Target, the DUF6980 domain-containing protein from Acidobacteriaceae: MRLDKHCCELMATNLAAGETAILYVPKFREYGIRVLDGGSSFIVIEHCPWCGKMLPSRIRDAWFRQIESLGFEMGDEAIPTEFLSDAWWKARPQP

Starting antibody Fv: VH: QVQLQQSGPELVRPGVSVKISCKGSGYTSTFETAHWVKQSHAKSLEWIGVFSLTIEFGNYNQKFKGRATMTVDKSSSTAYMELARLTSEDSAIYYCARGLMELDGNTDDVYWGQGTSVTVSS VL: DIVLTQSPASLAVSLGQRATISCRASESLLSSGKNYLNWFQQKPGQPPKLLISAASTRESGVPARFIGSGSGTDFSLNIHPVEEDDTAMYFCQQTKSRTRTFGGGTKLEIK

The predicted pose of the binder on its target:
């Protein structure tokens, strides 16, 4: 099984294992620590707790601007499936 | 330094199709959209649609759905809009407007092509 | 489709005076605290140029004499003082709905 690539192997392994409160939101490229309040809130982190490297910046604002530019609102069921994963930002622009 | 160059004027007969190009250069944006806008002789503006060059997906104004087709050639950074079954009502200037979005930026830039005149005559 | 009604259709203003252009939407353009209304300027022989976004935010390089205001269904563009270079067509545009629409335009001339 191939693990998704992150700043280091420990980040990738811990995200895949799901045994810690560390989380990754692929469509927003956001890393966080889950708040243990029974909800879905989390605290954004900017450095890896294992290797210390600075994590890539989150792209949540870009995501909203992109779907808005295409005429969608948040929660619109017609939003292309690429925007529900990392596919929308891993797509390469032409030169 | 950003340049959008549209294809040249078209003089066509009713019933045919026209395919307008919009080539971008002079930038390094990672995400692009192209809007197509029709401007008639009365100076009124109509939005035809928007197309994401990045995921190759578009939304069309219902008035043009089925007649307008937006596509892209990613290797040449060229957006296309093809309009079918032309009538004299389609005589207009057609603009492309490209939105350039940076993944990590806080601003989006919009640039306009010079326009493409389409004249439909018998 | 959301209909945008601009008034007046044509306006002649003396150099240095105030020009006021209105745009009324057939439904509210306010959503989540943002007004989805833009103003464009189109000088003769040129493509449209975005002046104002979100009803009141001036785009980079747009002079402070261009002021957008309003909320919901009623919006205006004020130009004061009017300069010779302001001779153009002005259009409002809504981006709230999936299908974008424009107002009918206002021609501004300097007397």

The site centres on a target helix bearing Arg65, Gln66, Glu68, Ser69 and Leu70, with hydrophobic patches around Phe72, Phe83 and Trp88. Antibody residues are labelled heavy or light and numbered sequentially along each chain; unlabelled residues are the target's. All structures and binding outcomes here are computer predictions, not measurements. Each variant is compared with the parent, the best design so far.

Q: Heavy Thr33 grazes Gln66, Ser69 and Leu70, while heavy Gly99 has no stable contact. Do heavy Thr33Asp and Gly99Leu help or hurt?

A: Neither, as predicted. Heavy Asp33 hydrogen-bonds to Gln66 and Ser69, and heavy Leu99 brushes Ser69. The new bonds may only repay the cost of stripping water from a carboxylate.

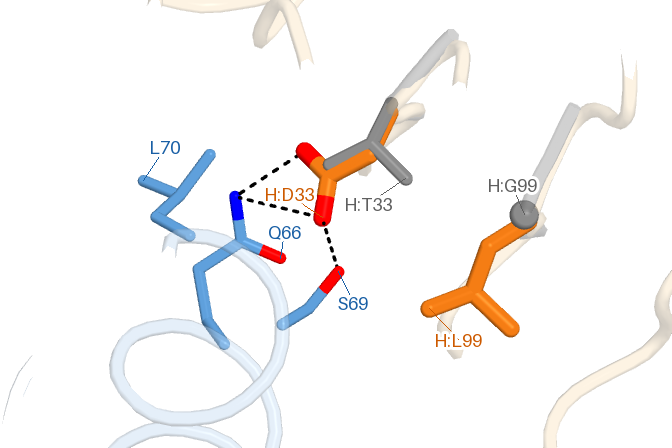
Heavy Thr33Asp and Gly99Leu near Gln66, Ser69 and Leu70, with old side chains gray, new ones orange and target residues blue. The close-ups each come from a single predicted structure, whose polar contacts are dashed; the discussion ignores those that don't recur across predictions.

Q: Heavy Phe57 rests against Phe72 and Pro80, and heavy Asn106 grazes Arg65. What's the verdict on heavy Phe57Trp with Asn106Thr?

A: Neutral, with predicted binding unchanged. Heavy Trp57 keeps both partners, suggesting either aromatic ring serves. Heavy Thr106 makes no lasting contact, and light Arg100 loses its bond to Ser69.

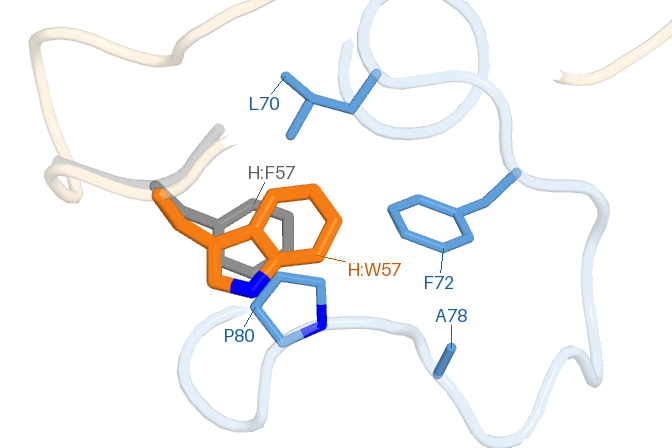
Heavy Phe57Trp beside Phe72 and Pro80.

Q: Heavy Phe31 lies against Trp88 and Trp89, heavy Asn59 bonds to Leu70's backbone, and heavy Asp108 salt-bridges Arg65. Do heavy Phe31Trp, Asn59Thr and Asp108Met strengthen or weaken the complex?

A: They do neither in the model. The first two preserve their contacts, while heavy Met108 gives up Arg65, so that salt bridge seems dispensable.

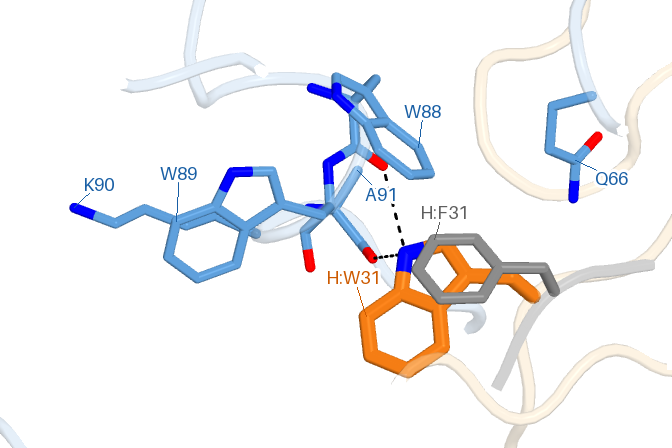
Heavy Phe31Trp beside Trp88 and Trp89.

Q: Heavy Thr30 skims Pro93, heavy Phe31 meets both tryptophans, and light Arg98 contacts Gly71 and Phe72 while pairing with Asp76. How's binding affected by heavy Thr30Ile, heavy Phe31Leu and light Arg98Tyr?

A: It isn't really, by prediction. Heavy Ile30 brushes Trp89, heavy Leu31 meets Gln66 and Trp88, and light Tyr98 only grazes Gly71. The Asp76 pairing is either minor or compensated.

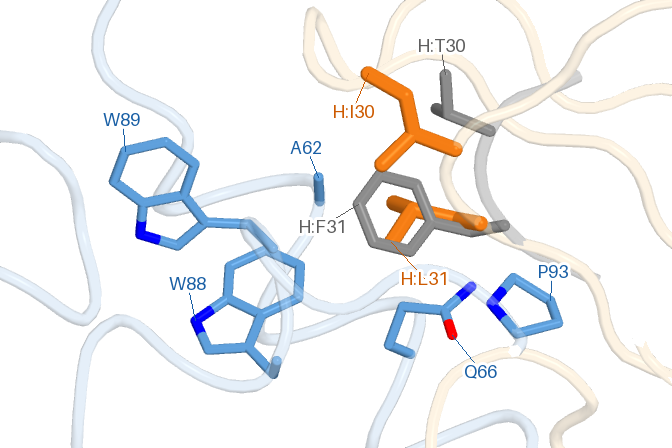
Heavy Phe31Leu and Thr30Ile near Gln66, Trp88, Trp89 and Pro93.

Q: Heavy Tyr27 has no stable contact, heavy Ser52 sits against Leu70, and heavy Gly105 skims Arg65. How do heavy Tyr27Lys, Ser52Asn and Gly105Ala change affinity?

A: They probably leave predicted affinity unchanged. Heavy Asn52, still fairly small, keeps Leu70 and adds a hydrogen bond to Gln66, without evident benefit. The other two make no lasting contact.

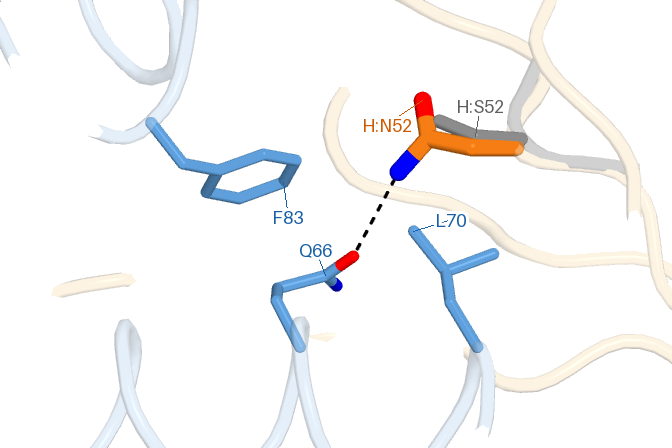
Heavy Ser52Asn beside Gln66 and Leu70.

Q: Heavy Gly105 skims Arg65, light Arg98 pairs with Asp76, and light Arg100 bonds to the backbone of Glu68 and Ser69. Is it true that heavy Gly105Val, light Arg98His and light Arg100Ala would leave binding unaffected?

A: No, predicted binding would drop sharply, with no reliable placement on the target. Light position 98 has already tolerated tyrosine, so suspicion falls more on losing light Arg100, whose positive charge suits backbone carbonyls, or on valine constraining CDR-H3.

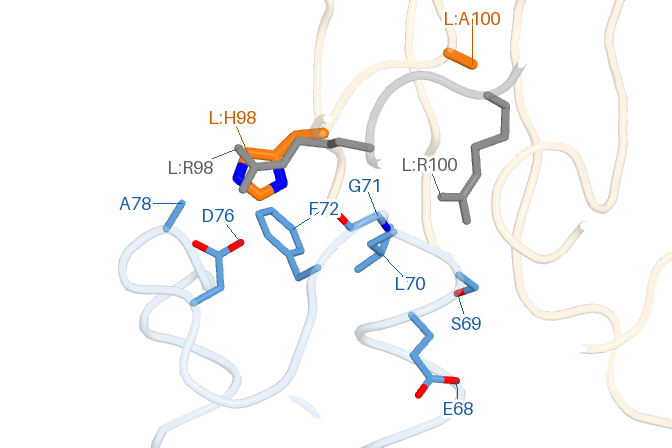
Light Arg98His and Arg100Ala near Glu68, Ser69, Phe72 and Asp76.

Q: Heavy Ile55 nestles against Pro80, Glu82 and Phe83, heavy Asp108 pairs with Arg65, and light Arg100 holds the target's backbone. Do heavy Ile55Leu, heavy Asp108Ser and light Arg100Ser help or hurt?

A: They hurt badly in the prediction, leaving no trustworthy complex. Removal of light Arg100 is again a suspect, though leucine's different branching could also spoil the fit.

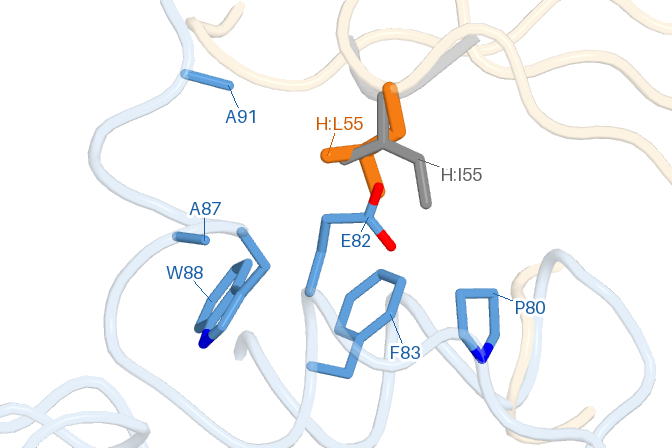
Heavy Ile55Leu, overlaid on the parent's pose, beside Pro80, Glu82 and Phe83.

Q: Heavy Ser52 touches Leu70, and heavy Asn106 grazes Arg65. What's the verdict on heavy Ser52Arg with Asn106Gln?

A: Unfavourable, with far weaker predicted binding and no convincing pose. A long, charged arginine plausibly cannot fit where serine and asparagine do, although the edits aren't separated.

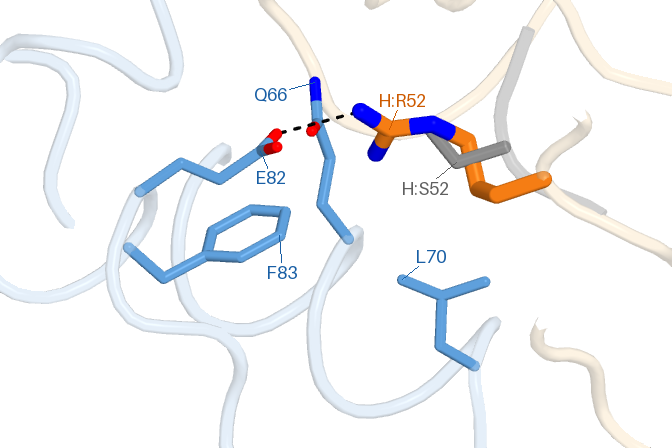
Heavy Ser52Arg among Gln66, Leu70, Glu82 and Phe83.

Q: Heavy Phe31 leans on Trp88 and Trp89, while light Ser31 has no stable contact. Do heavy Phe31Val and light Ser31Lys strengthen or weaken the complex?

A: They strengthen it in the model, and both pass into the new parent. Heavy Val31 meets Gln66 and Trp88, light Lys31 salt-bridges Glu73, and light Arg98 gains a bond to Gly71's backbone. Leucine at heavy position 31 reaches the same partners without an overall gain, so the added charge pair may be the difference.

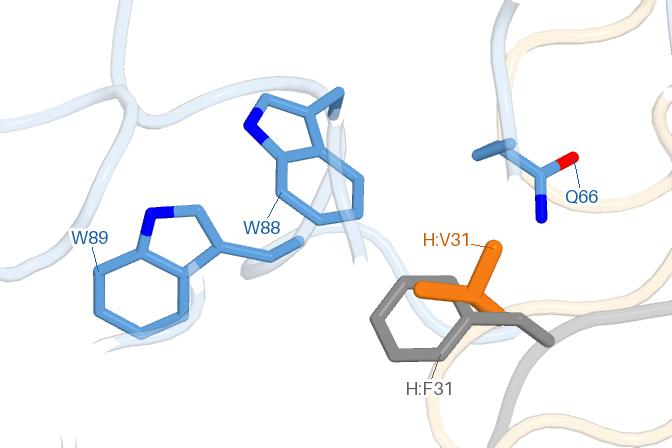
Heavy Phe31Val near Gln66, Trp88 and Trp89.

Q: Heavy Thr30 now touches Arg92, heavy Thr54 meets Ala91, and heavy Leu103 lies against Ile59, Trp88 and Trp89. How's binding affected by heavy Thr30Trp, Thr54Ile and Leu103Ile?

A: Very negatively, the model predicts. Heavy Trp30 reaches Trp89 and heavy Ile54 keeps Ala91, but heavy Ile103 is left with just a backbone bond to Arg29. The lost hydrophobic packing is a likely cost, whichever edit causes it.

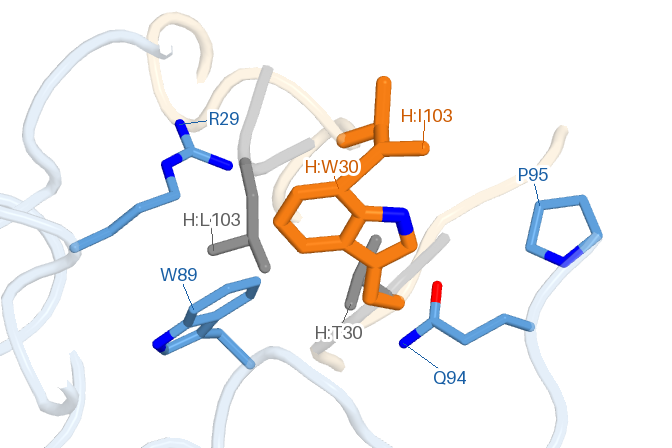
Heavy Leu103Ile and Thr30Trp near Arg29 and Trp89, with the parent overlaid on the variant's pose.

Q: Heavy Ile55 covers Pro80, Glu82 and Phe83, and heavy Leu103 covers Ile59 and the tryptophans. How do heavy Ile55Arg and Leu103Trp change affinity?

A: They probably lower it greatly, with no dependable complex predicted. Charge at one largely hydrophobic patch and bulk at the other could each be disruptive.

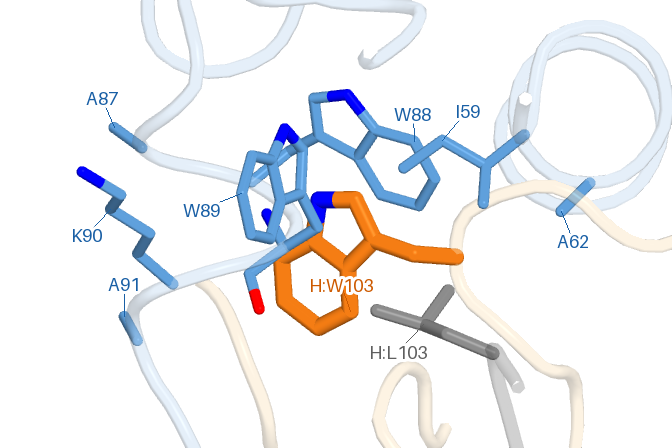
Heavy Leu103Trp, overlaid on the parent's pose, near Ile59, Trp88 and Trp89.

Q: Heavy Thr30 touches Arg92, heavy Ile55 spans Pro80, Glu82 and Phe83, and heavy Asp108 pairs with Arg65. Is it true that heavy Thr30Ser, Ile55Met and Asp108Pro would leave binding unaffected?

A: No, predicted binding would fall steeply. Heavy Met55 loses Pro80, while heavy Ser30 and Pro108 merely brush their partners. Since methionine is tolerated at heavy position 108, poorer packing or proline's backbone constraint seems likelier to blame than the missing salt bridge.

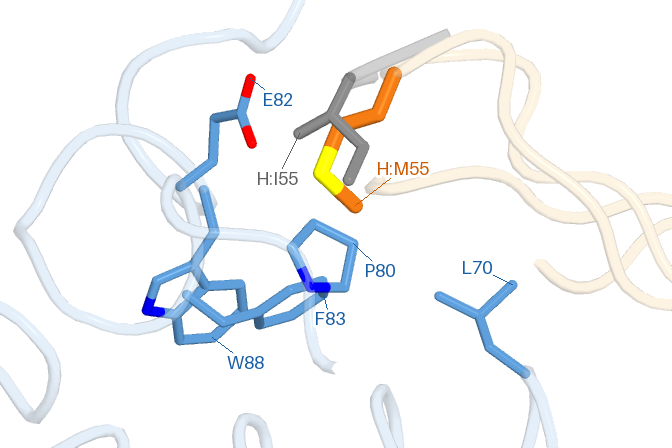
Heavy Ile55Met beside Pro80, Glu82 and Phe83.

Q: Heavy Phe51 grazes Leu70, and light Arg98 engages Gly71, Phe72 and Asp76. Do heavy Phe51Trp and light Arg98Ser help or hurt?

A: They hurt predicted binding. Heavy Trp51 has no stable contact, and light Ser98 retains only packing against Gly71. The lost contacts may matter, or the larger ring may disturb CDR-H2.

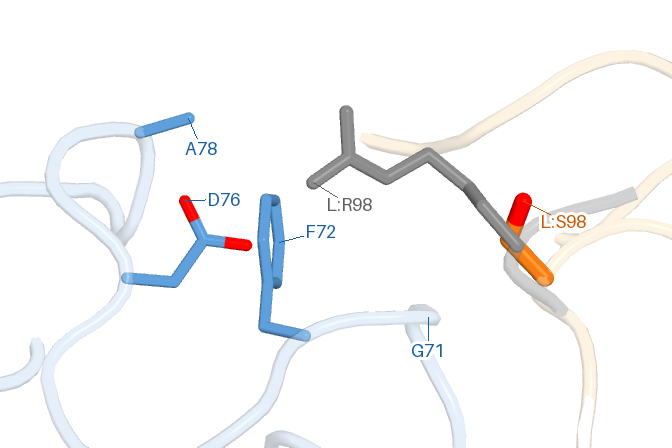
Light Arg98Ser near Gly71, Phe72 and Asp76.

Q: In CDR-H3, heavy Met101 touches Ala62 and Gln66, while heavy Gly99 and Glu102 lack stable contacts. What's the verdict on heavy Gly99Leu, Met101Ile and Glu102Pro?

A: Favourable: predicted binding improves, and all three join the parent. Heavy Leu99 and Ile101 both settle against Arg65, and the latter keeps Ala62 and Gln66. Heavy Thr33 gains Ser69 and heavy Tyr27 gains Pro95, though light Tyr36 loses Glu68. Heavy Pro102 makes no lasting contact. Gly99Leu brought no gain in its earlier pairing, so the combination may be what improves packing along the helix.

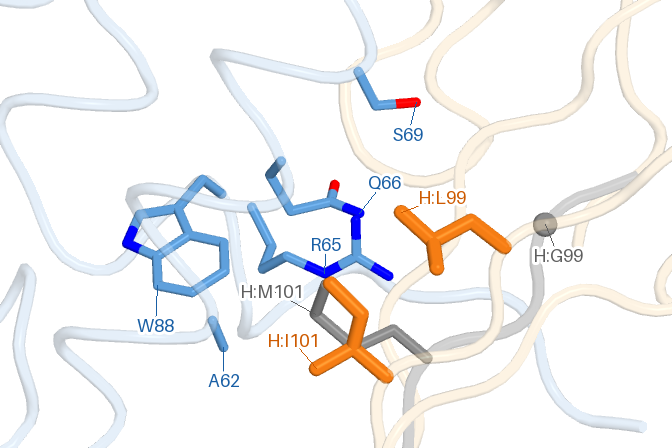
Heavy Met101Ile and Gly99Leu near Ala62, Arg65 and Gln66.

Q: Heavy Pro102 and light Lys96 lack stable contacts, while light Arg98 engages Gly71, Phe72 and Asp76. Do heavy Pro102Ser, light Lys96Arg and light Arg98Ser strengthen or weaken the complex?

A: Neither, the prediction says. Light Ser98 keeps only Gly71, but light Arg96 salt-bridges Glu73, perhaps compensating. Heavy Ser102 stays clear of the target, and proline there seems unnecessary.

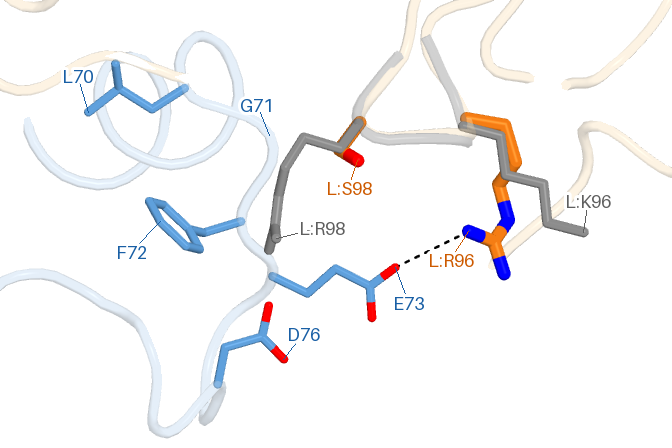
Light Arg98Ser and Lys96Arg near Gly71, Glu73 and Asp76.

Q: Heavy Leu53 touches Pro93, and heavy Leu103 now meets Ile59, Trp89 and Arg92, its backbone bonding to Arg29. How's binding affected by heavy Leu53Phe and Leu103Met?

A: Very negatively, as modelled. Heavy Met103 keeps all those contacts, but heavy Phe53 loses Pro93, and heavy Thr54 and Ile55 lose packing around Trp88, Ala91 and Arg92. This suggests the ring displaces CDR-H2, though methionine isn't cleared.

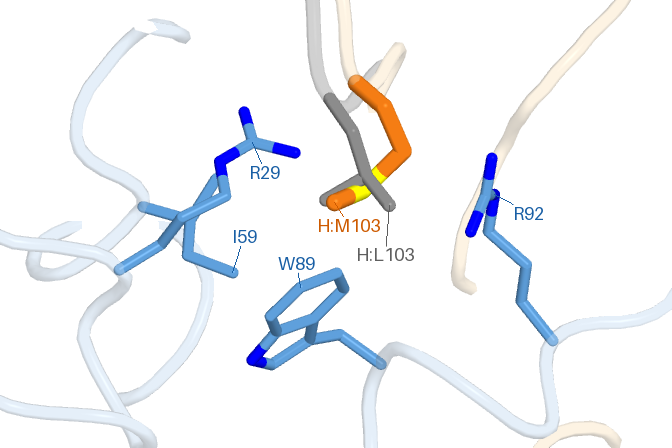
Heavy Leu103Met among Arg29, Ile59, Trp89 and Arg92.

Q: Heavy Thr33 bonds to Ser69 and touches Leu70, and light Arg98 engages Gly71, Phe72 and Asp76. How do heavy Thr33Asp and light Arg98Ser change affinity?

A: They probably leave predicted affinity unchanged. Heavy Asp33 adds a bond to Gln66, while light Ser98 again keeps only Gly71. The two may cancel, or the arginine may matter little, which would implicate heavy Phe51Trp in the earlier decline.

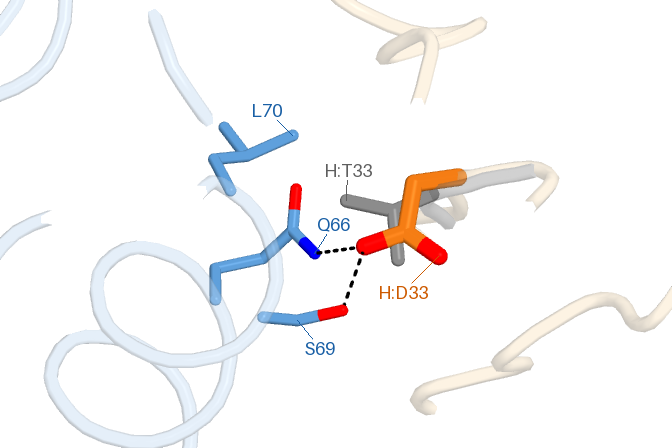
Heavy Thr33Asp beside Gln66, Ser69 and Leu70.

Q: Heavy Leu99 rests against Arg65, and heavy Gly105 skims Ser57. Is it true that heavy Leu99Ile and Gly105Asn would leave binding unaffected?

A: No, predicted binding would drop. Heavy Ile99 only brushes Ser69, heavy Asn105 has no stable contact, and packing on Pro93 and Pro95 disappears. Branching closer to the backbone, or losing glycine's flexibility, may shift the loop.

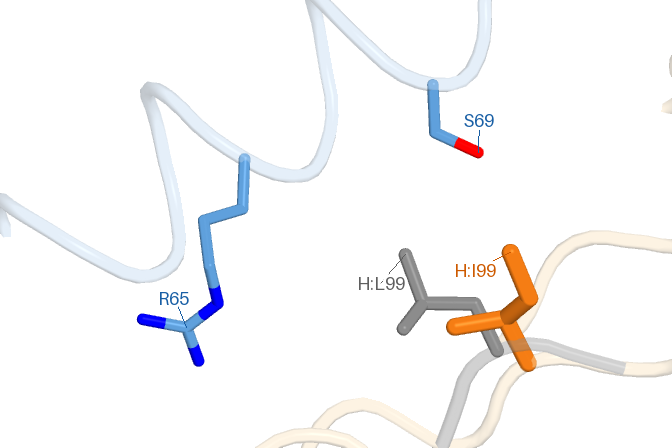
Heavy Leu99Ile near Arg65 and Ser69.

The best design carries heavy Phe31Val, Gly99Leu, Met101Ile and Glu102Pro with light Ser31Lys. It is predicted to bind far better than the start, with moderate confidence in the interface.

Final sequence: VH: QVQLQQSGPELVRPGVSVKISCKGSGYTSTVETAHWVKQSHAKSLEWIGVFSLTIEFGNYNQKFKGRATMTVDKSSSTAYMELARLTSEDSAIYYCARLLIPLDGNTDDVYWGQGTSVTVSS VL: DIVLTQSPASLAVSLGQRATISCRASESLLKSGKNYLNWFQQKPGQPPKLLISAASTRESGVPARFIGSGSGTDFSLNIHPVEEDDTAMYFCQQTKSRTRTFGGGTKLEIK

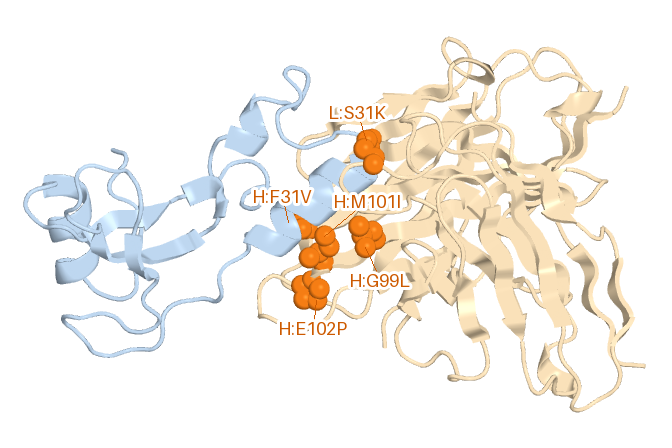
The final complex, with the target pale blue, the antibody pale orange and changed side chains as orange spheres.

The predictions favour aliphatic side chains against this target's helix and hydrophobic patches: heavy Leu99 and Ile101 around Arg65, heavy Val31 by Trp88, heavy Ile55 on Pro80 and Phe83, and heavy Leu103 on Ile59 and Trp89. They also favour an aromatic at heavy position 57, a small residue at heavy 52, and positive charges, with light Lys31 facing Glu73, light Lys34 facing Glu68 and light Arg100 holding the backbone. Extra hydrogen bonds to Gln66 bring no evident gain, and the salt bridges to Arg65 and Asp76 appear negotiable.

Every variant replacing heavy Ile55, heavy Leu103 or light Arg100 is predicted to bind far worse, as are those with bulky residues at heavy 52 or 53, and one with tryptophan at heavy 51 also declines. None of these edits is tested alone, but the predictions favour avoiding them.